Engineer: The target is a bacterial multi-ubiquitin domain-containing protein, possibly a single domain of it: MSNARAENAPGQNKTHDIIVNGRPRQVSDHKLTYIQVVQLAYPGETPTDLIVFTVTFSNPHGKDGSMVEGDSQVIKDGTIFNVRKTDKS

The starting binder is this nanobody: QVQLVESGGGLVQAGGSLRLSCAASGRTEGAIVSGWFRQAPGKEREFVAVVLSKTRATDYAHSVKGRFTISRDNAKNTVYLQMNSLKPEDTAVYYCAVYVREGSETWYEYWGQGTQVTVSS

Where does it sit?

Analyst: On several strands and their adjoining loops. The binder's framework residues F37 and F47 cover target N21 to R23, CDR1 touches I19 and P24, CDR2 lies against I80 and N82, and CDR3 reaches D17 and P24 to Q26. Numbering is sequential along each chain, not an antibody scheme. All structures and outcomes here are computed predictions, not measurements.

Engineer: What does I32Y/W107F do to the binder?

Analyst: It improves predicted binding and becomes the reference, the design that further swaps build on. I32 has no lasting contact, whereas Y32 rests against target D17, I19 and P24 and hydrogen-bonds to the D17 backbone. F107 trades tryptophan's contact with target R25 for D17, and binder E105 gains a backbone hydrogen bond to target Q26. This pair alone cannot show which swap helps.

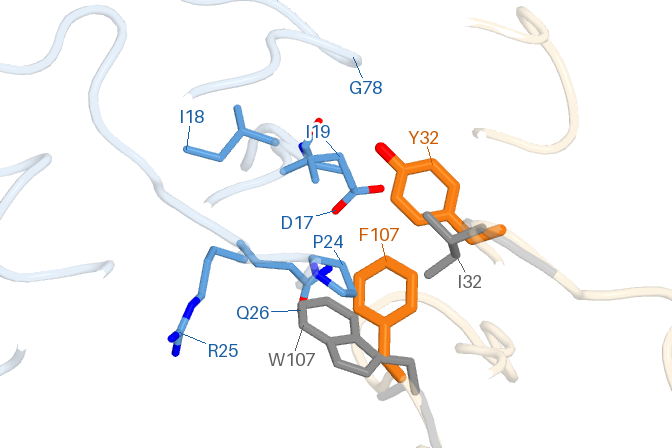
I32Y/W107F near target D17, I19, P24 and Q26, with old side chains gray, new ones orange and target residues blue. Dashes in these pictures mark polar contacts in a single prediction; the text counts only contacts that most of the models share.

Engineer: And T106S?

Analyst: Predicted binding is unchanged, so T106 stays. The threonine only grazes target Q26 and serine makes no stable contact, so little seems at stake.

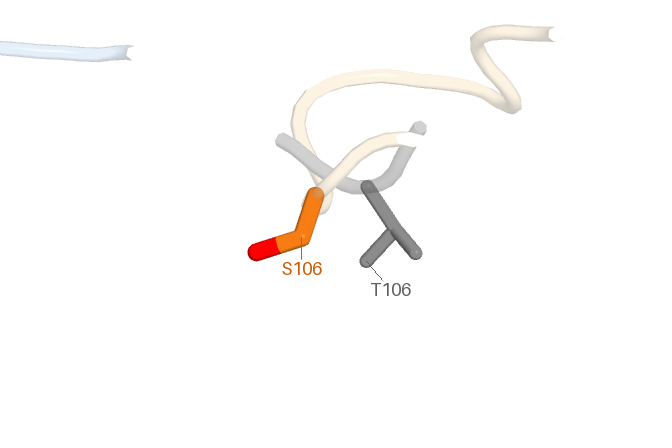
T106S, with no target residue near enough to draw.

Engineer: What about its neighbor, with E105H?

Analyst: That candidate scores level with the reference and is not kept. The backbone hydrogen bond to target Q26 gives way to a faint touch, suggesting that the bond is dispensable.

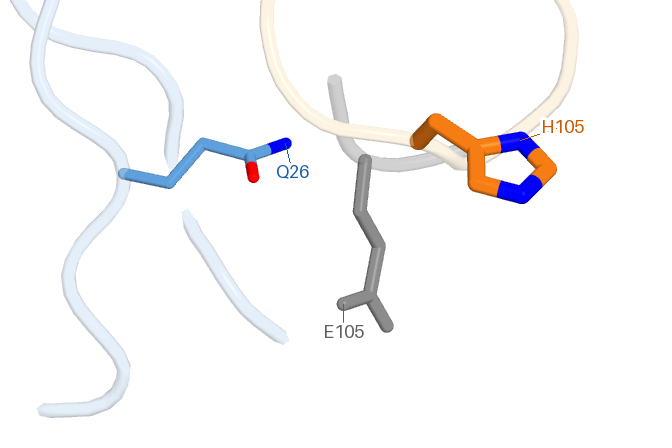
E105H beside target Q26.

Engineer: How does Y32N fare?

Analyst: It is a poorer predicted binder. Asparagine loses the tyrosine's hydrogen bond and its packing against target D17, I19 and P24, while the bond to Q26 shifts from binder E105 to S104. A short polar side chain probably cannot cover this patch as a ring does. Y32 stays.

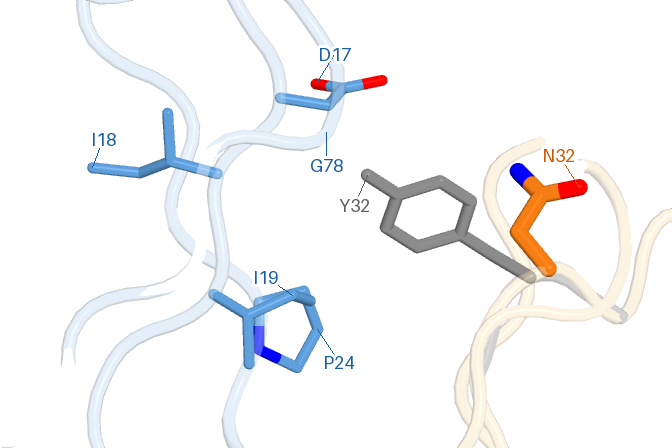
Y32N with target D17, I19 and P24.

Engineer: And Y32K/D59S?

Analyst: Predicted binding is reduced, so neither is kept. The flexible K32 holds none of the ring's contacts. S59 still touches target I80 and hydrogen-bonds to N82, but loses aspartate's packing against N82. Nearby contacts shift too, and either swap could be responsible.

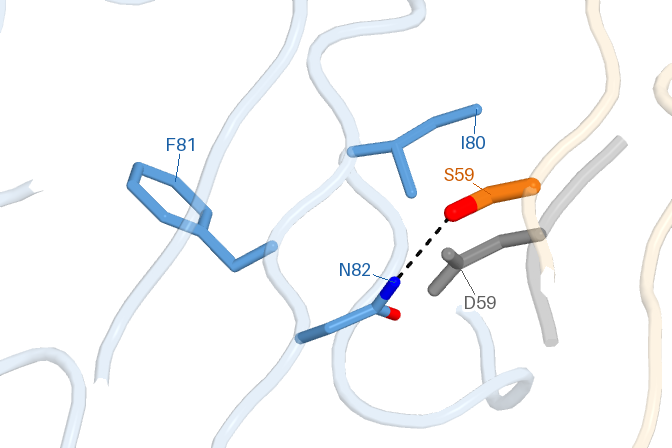
D59S beside target I80, F81 and N82.

Engineer: What happens with L52T/R101Y?

Analyst: It scores far below the reference. The swaps remove a leucine lying against target I19 and I80 and an arginine salt-bridged to D17. The candidate has no reliable predicted placement, so its contacts cannot explain the drop.

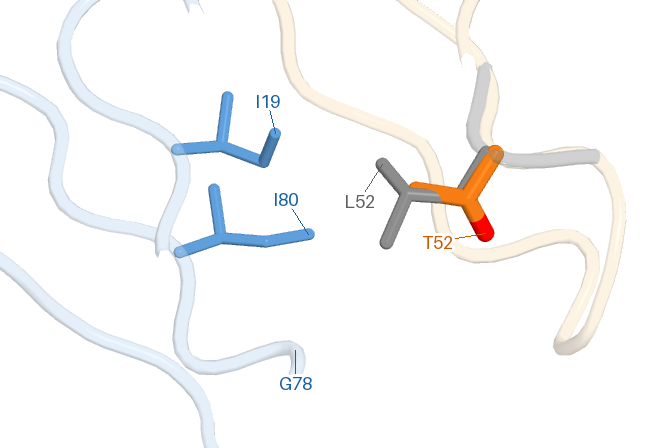
L52T, overlaid on the reference pose, with target I19, G78 and I80.

Engineer: What about A57R, in CDR2?

Analyst: It is predicted to stabilize the complex and becomes the reference. Alanine hardly reaches target I80. Arginine lies along P60 and I80 and hydrogen-bonds to the S58 side chain and the backbones of S58 and G78. Its length and multiple hydrogen-bond donors likely suit this site, outweighing binder V33's lost contact with target I19.

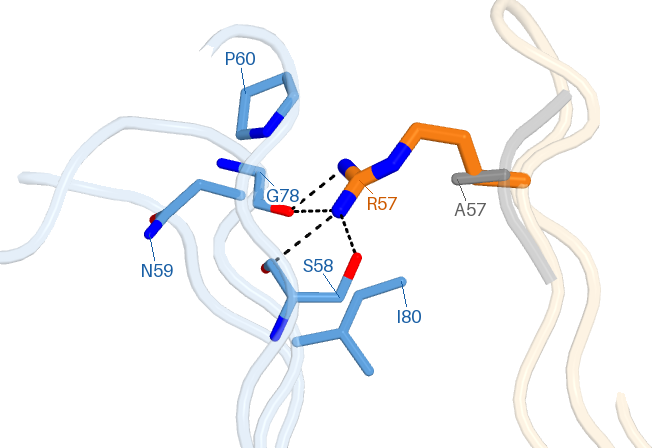
A57R among target S58, P60, G78 and I80.

Engineer: How does R101N compare?

Analyst: It is computed to be neutral, and R101 stays. The salt bridge to target D17 disappears, and asparagine only brushes D17 and Q26. Exposed salt bridges often add little because water competes for both charges, which may apply here.

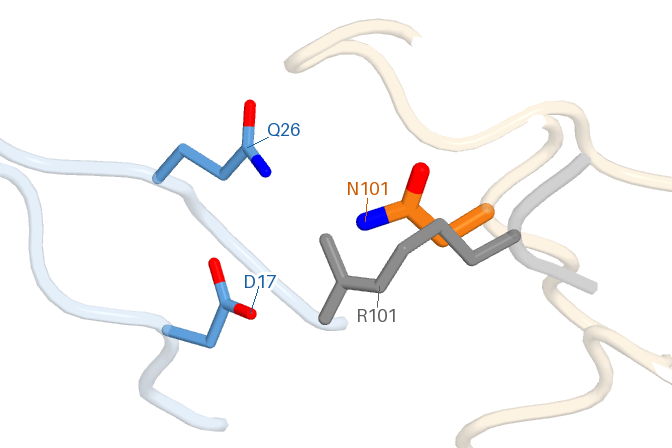
R101N near target D17 and Q26.

Engineer: And V50M?

Analyst: Predicted binding is about the same, so V50 remains. Methionine keeps valine's contact with target G22 and adds I19 and I80, but binder Y32 loses its hold on target D17. The changes may offset each other, or each may matter little.

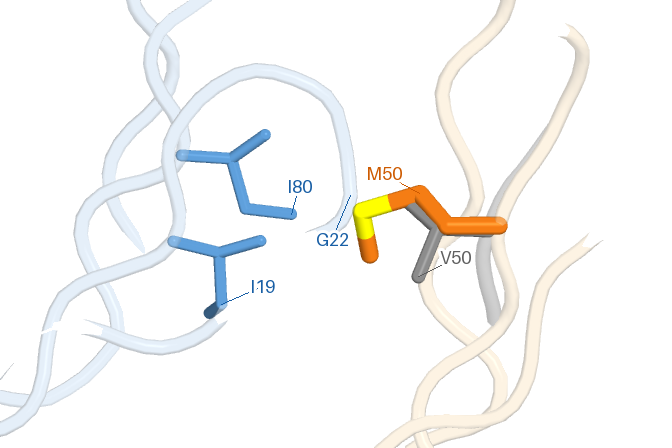
V50M with target I19, G22 and I80.

Engineer: What does R57K/D59A do?

Analyst: It is computed to be strongly unfavorable. K57 still reaches target S58 and I80 and finds the N59 backbone, but loses P60 and the bonds to the S58 and G78 backbones. A59 loses target N82, and binder E109 loses its salt bridge to target R23. Keeping a positive charge at 57 does not protect this pair, though the swaps cannot be judged separately.

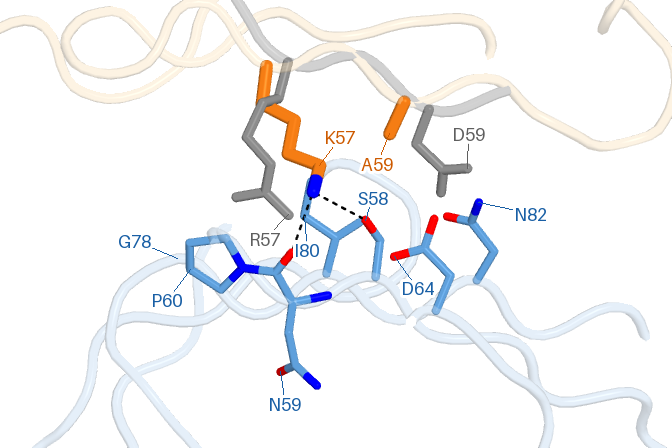
R57K/D59A near target S58, N59, G78, I80 and N82.

Engineer: What about R101Q?

Analyst: It scores alongside the reference, which stands. Glutamine replaces the salt bridge to target D17 with a hydrogen bond. As with asparagine, the charge appears unnecessary.

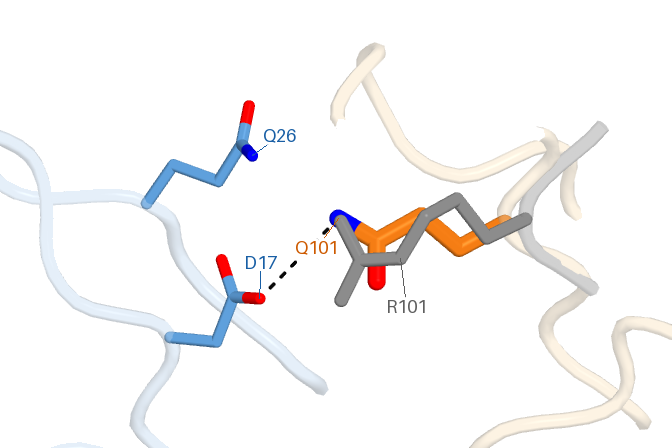
R101Q beside target D17 and Q26.

Engineer: And F107S?

Analyst: Predicted binding is essentially unchanged, and F107 stays. Serine gives up the ring's packing on target D17 and P24 and merely skims R5 and A6. Binder Y32 also loses target D17 and I19, while V33 regains I19. The contacts do not explain why these losses are tolerated.

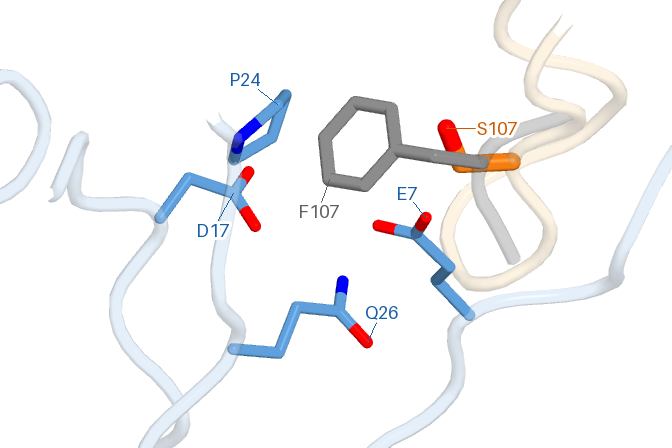
F107S with target D17, P24 and Q26.

Engineer: How does R57D come out?

Analyst: It is a far poorer predicted binder. Aspartate loses all the arginine's hydrogen bonds and scarcely meets target I80, and binder Y32 loses target D17 and I19. Since F107S tolerates those Y32 losses, position 57 is the likelier cause: a short carboxylate cannot donate hydrogen bonds to backbone carbonyls.

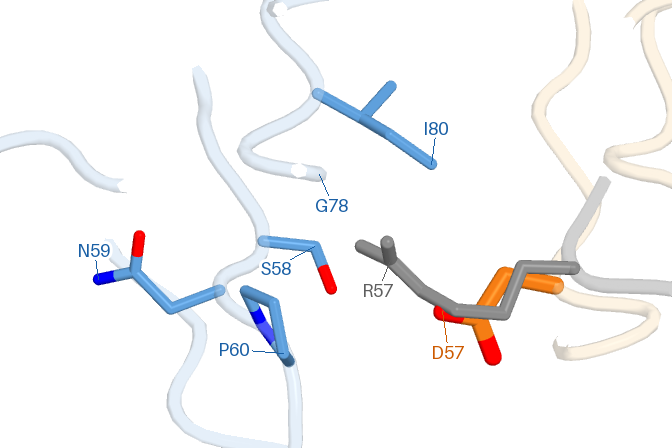
R57D among target S58, P60, G78 and I80.

Engineer: What about L52M/D59E?

Analyst: Predicted binding is sharply reduced, although both swaps are conservative. M52 keeps target I19 and adds G78, while E59 keeps I80 but loses both packing and hydrogen bonding with N82. Glutamate's extra carbon may misplace the carboxylate, but methionine could also contribute.

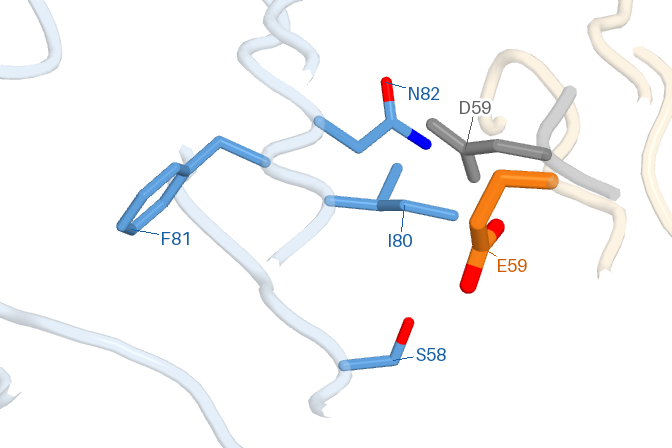
D59E near target S58, I80 and N82.

Engineer: And D59E/Y99T?

Analyst: The pair is predicted to destabilize the complex greatly. In the reference, D59 hydrogen-bonds to target N82, while Y99 hydrogen-bonds to target R23 and rests on R23 and P24. No dependable pose emerges for the candidate, so its contacts are unknown.

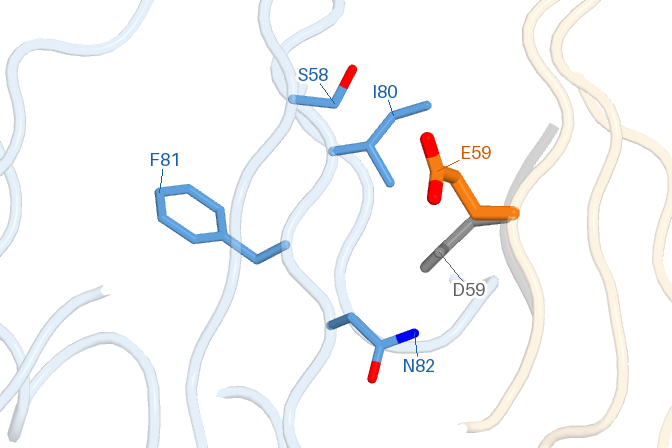
D59E, overlaid on the reference pose, with target I80 and N82.

Engineer: What does E105P/F107W give?

Analyst: No appreciable change in predicted binding, so the reference holds. Proline drops the backbone hydrogen bond to target Q26, tryptophan adds contact with R25 and Q26, and binder Y32 loses its bond to target D17. This stretch of CDR3 again looks permissive.

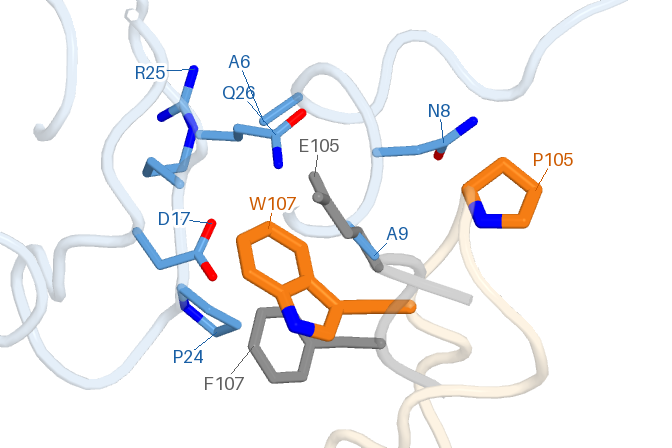
E105P/F107W near target D17, P24, R25 and Q26.

Engineer: And V50K/L52Y?

Analyst: It scores far below the reference. V50 and L52 sit against target G22 and I19, respectively. A charge and a bulky ring may fit poorly there, but the candidate's placement is too uncertain to confirm that.

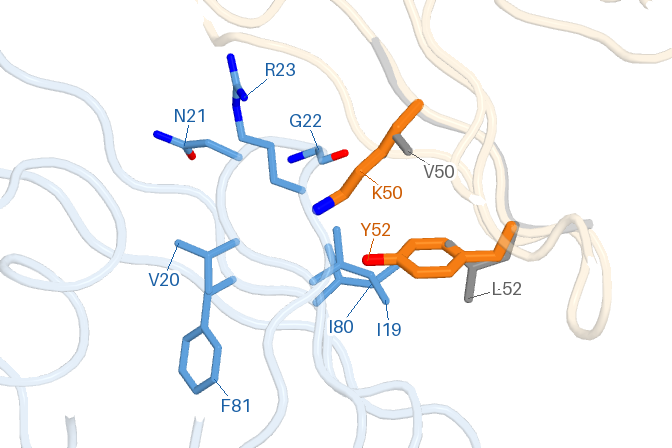
V50K/L52Y, overlaid on the reference pose, with target I19, G22 and I80.

Engineer: Which design is best overall?

Analyst: I32Y/A57R/W107F, a far better predicted binder than the start, with a confidently modelled interface: QVQLVESGGGLVQAGGSLRLSCAASGRTEGAYVSGWFRQAPGKEREFVAVVLSKTRRTDYAHSVKGRFTISRDNAKNTVYLQMNSLKPEDTAVYYCAVYVREGSETFYEYWGQGTQVTVSS

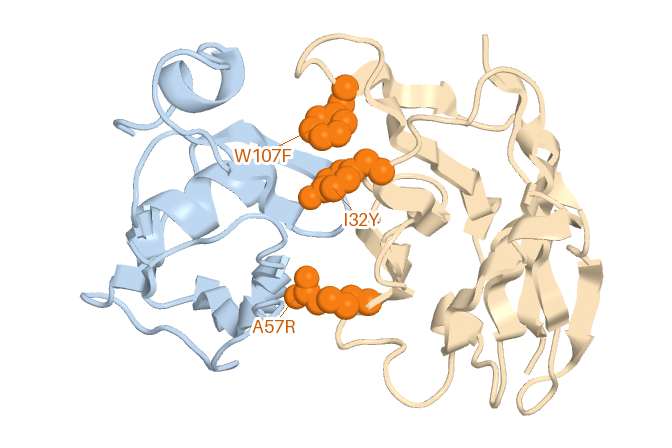
The final complex, with the target pale blue, the binder pale orange and the I32Y/A57R/W107F side chains as orange spheres.

Engineer: So what does this target want from a binder?

Analyst: The predictions favor arginine at binder position 57, reaching target S58, P60, G78 and I80, and tyrosine at 32, over the patch around target I19 and P24. The tyrosine's hydrogen bond to D17 appears optional.

They also favor keeping the binder's hydrophobic L52, its short acidic D59 against target N82, and its aromatic Y99 against target R23 and P24, though that evidence comes only from paired swaps. Position 50 accepts valine or methionine. Framework F37 and F47 cover target N21 to R23 but are untested. CDR3 positions 101 and 105 to 107 tolerate several replacements without further predicted gain.

Avoid aspartate at 57 and asparagine at 32, and be wary of lysine at 32, 50 or 57, each of which appears in a pair with reduced predicted binding.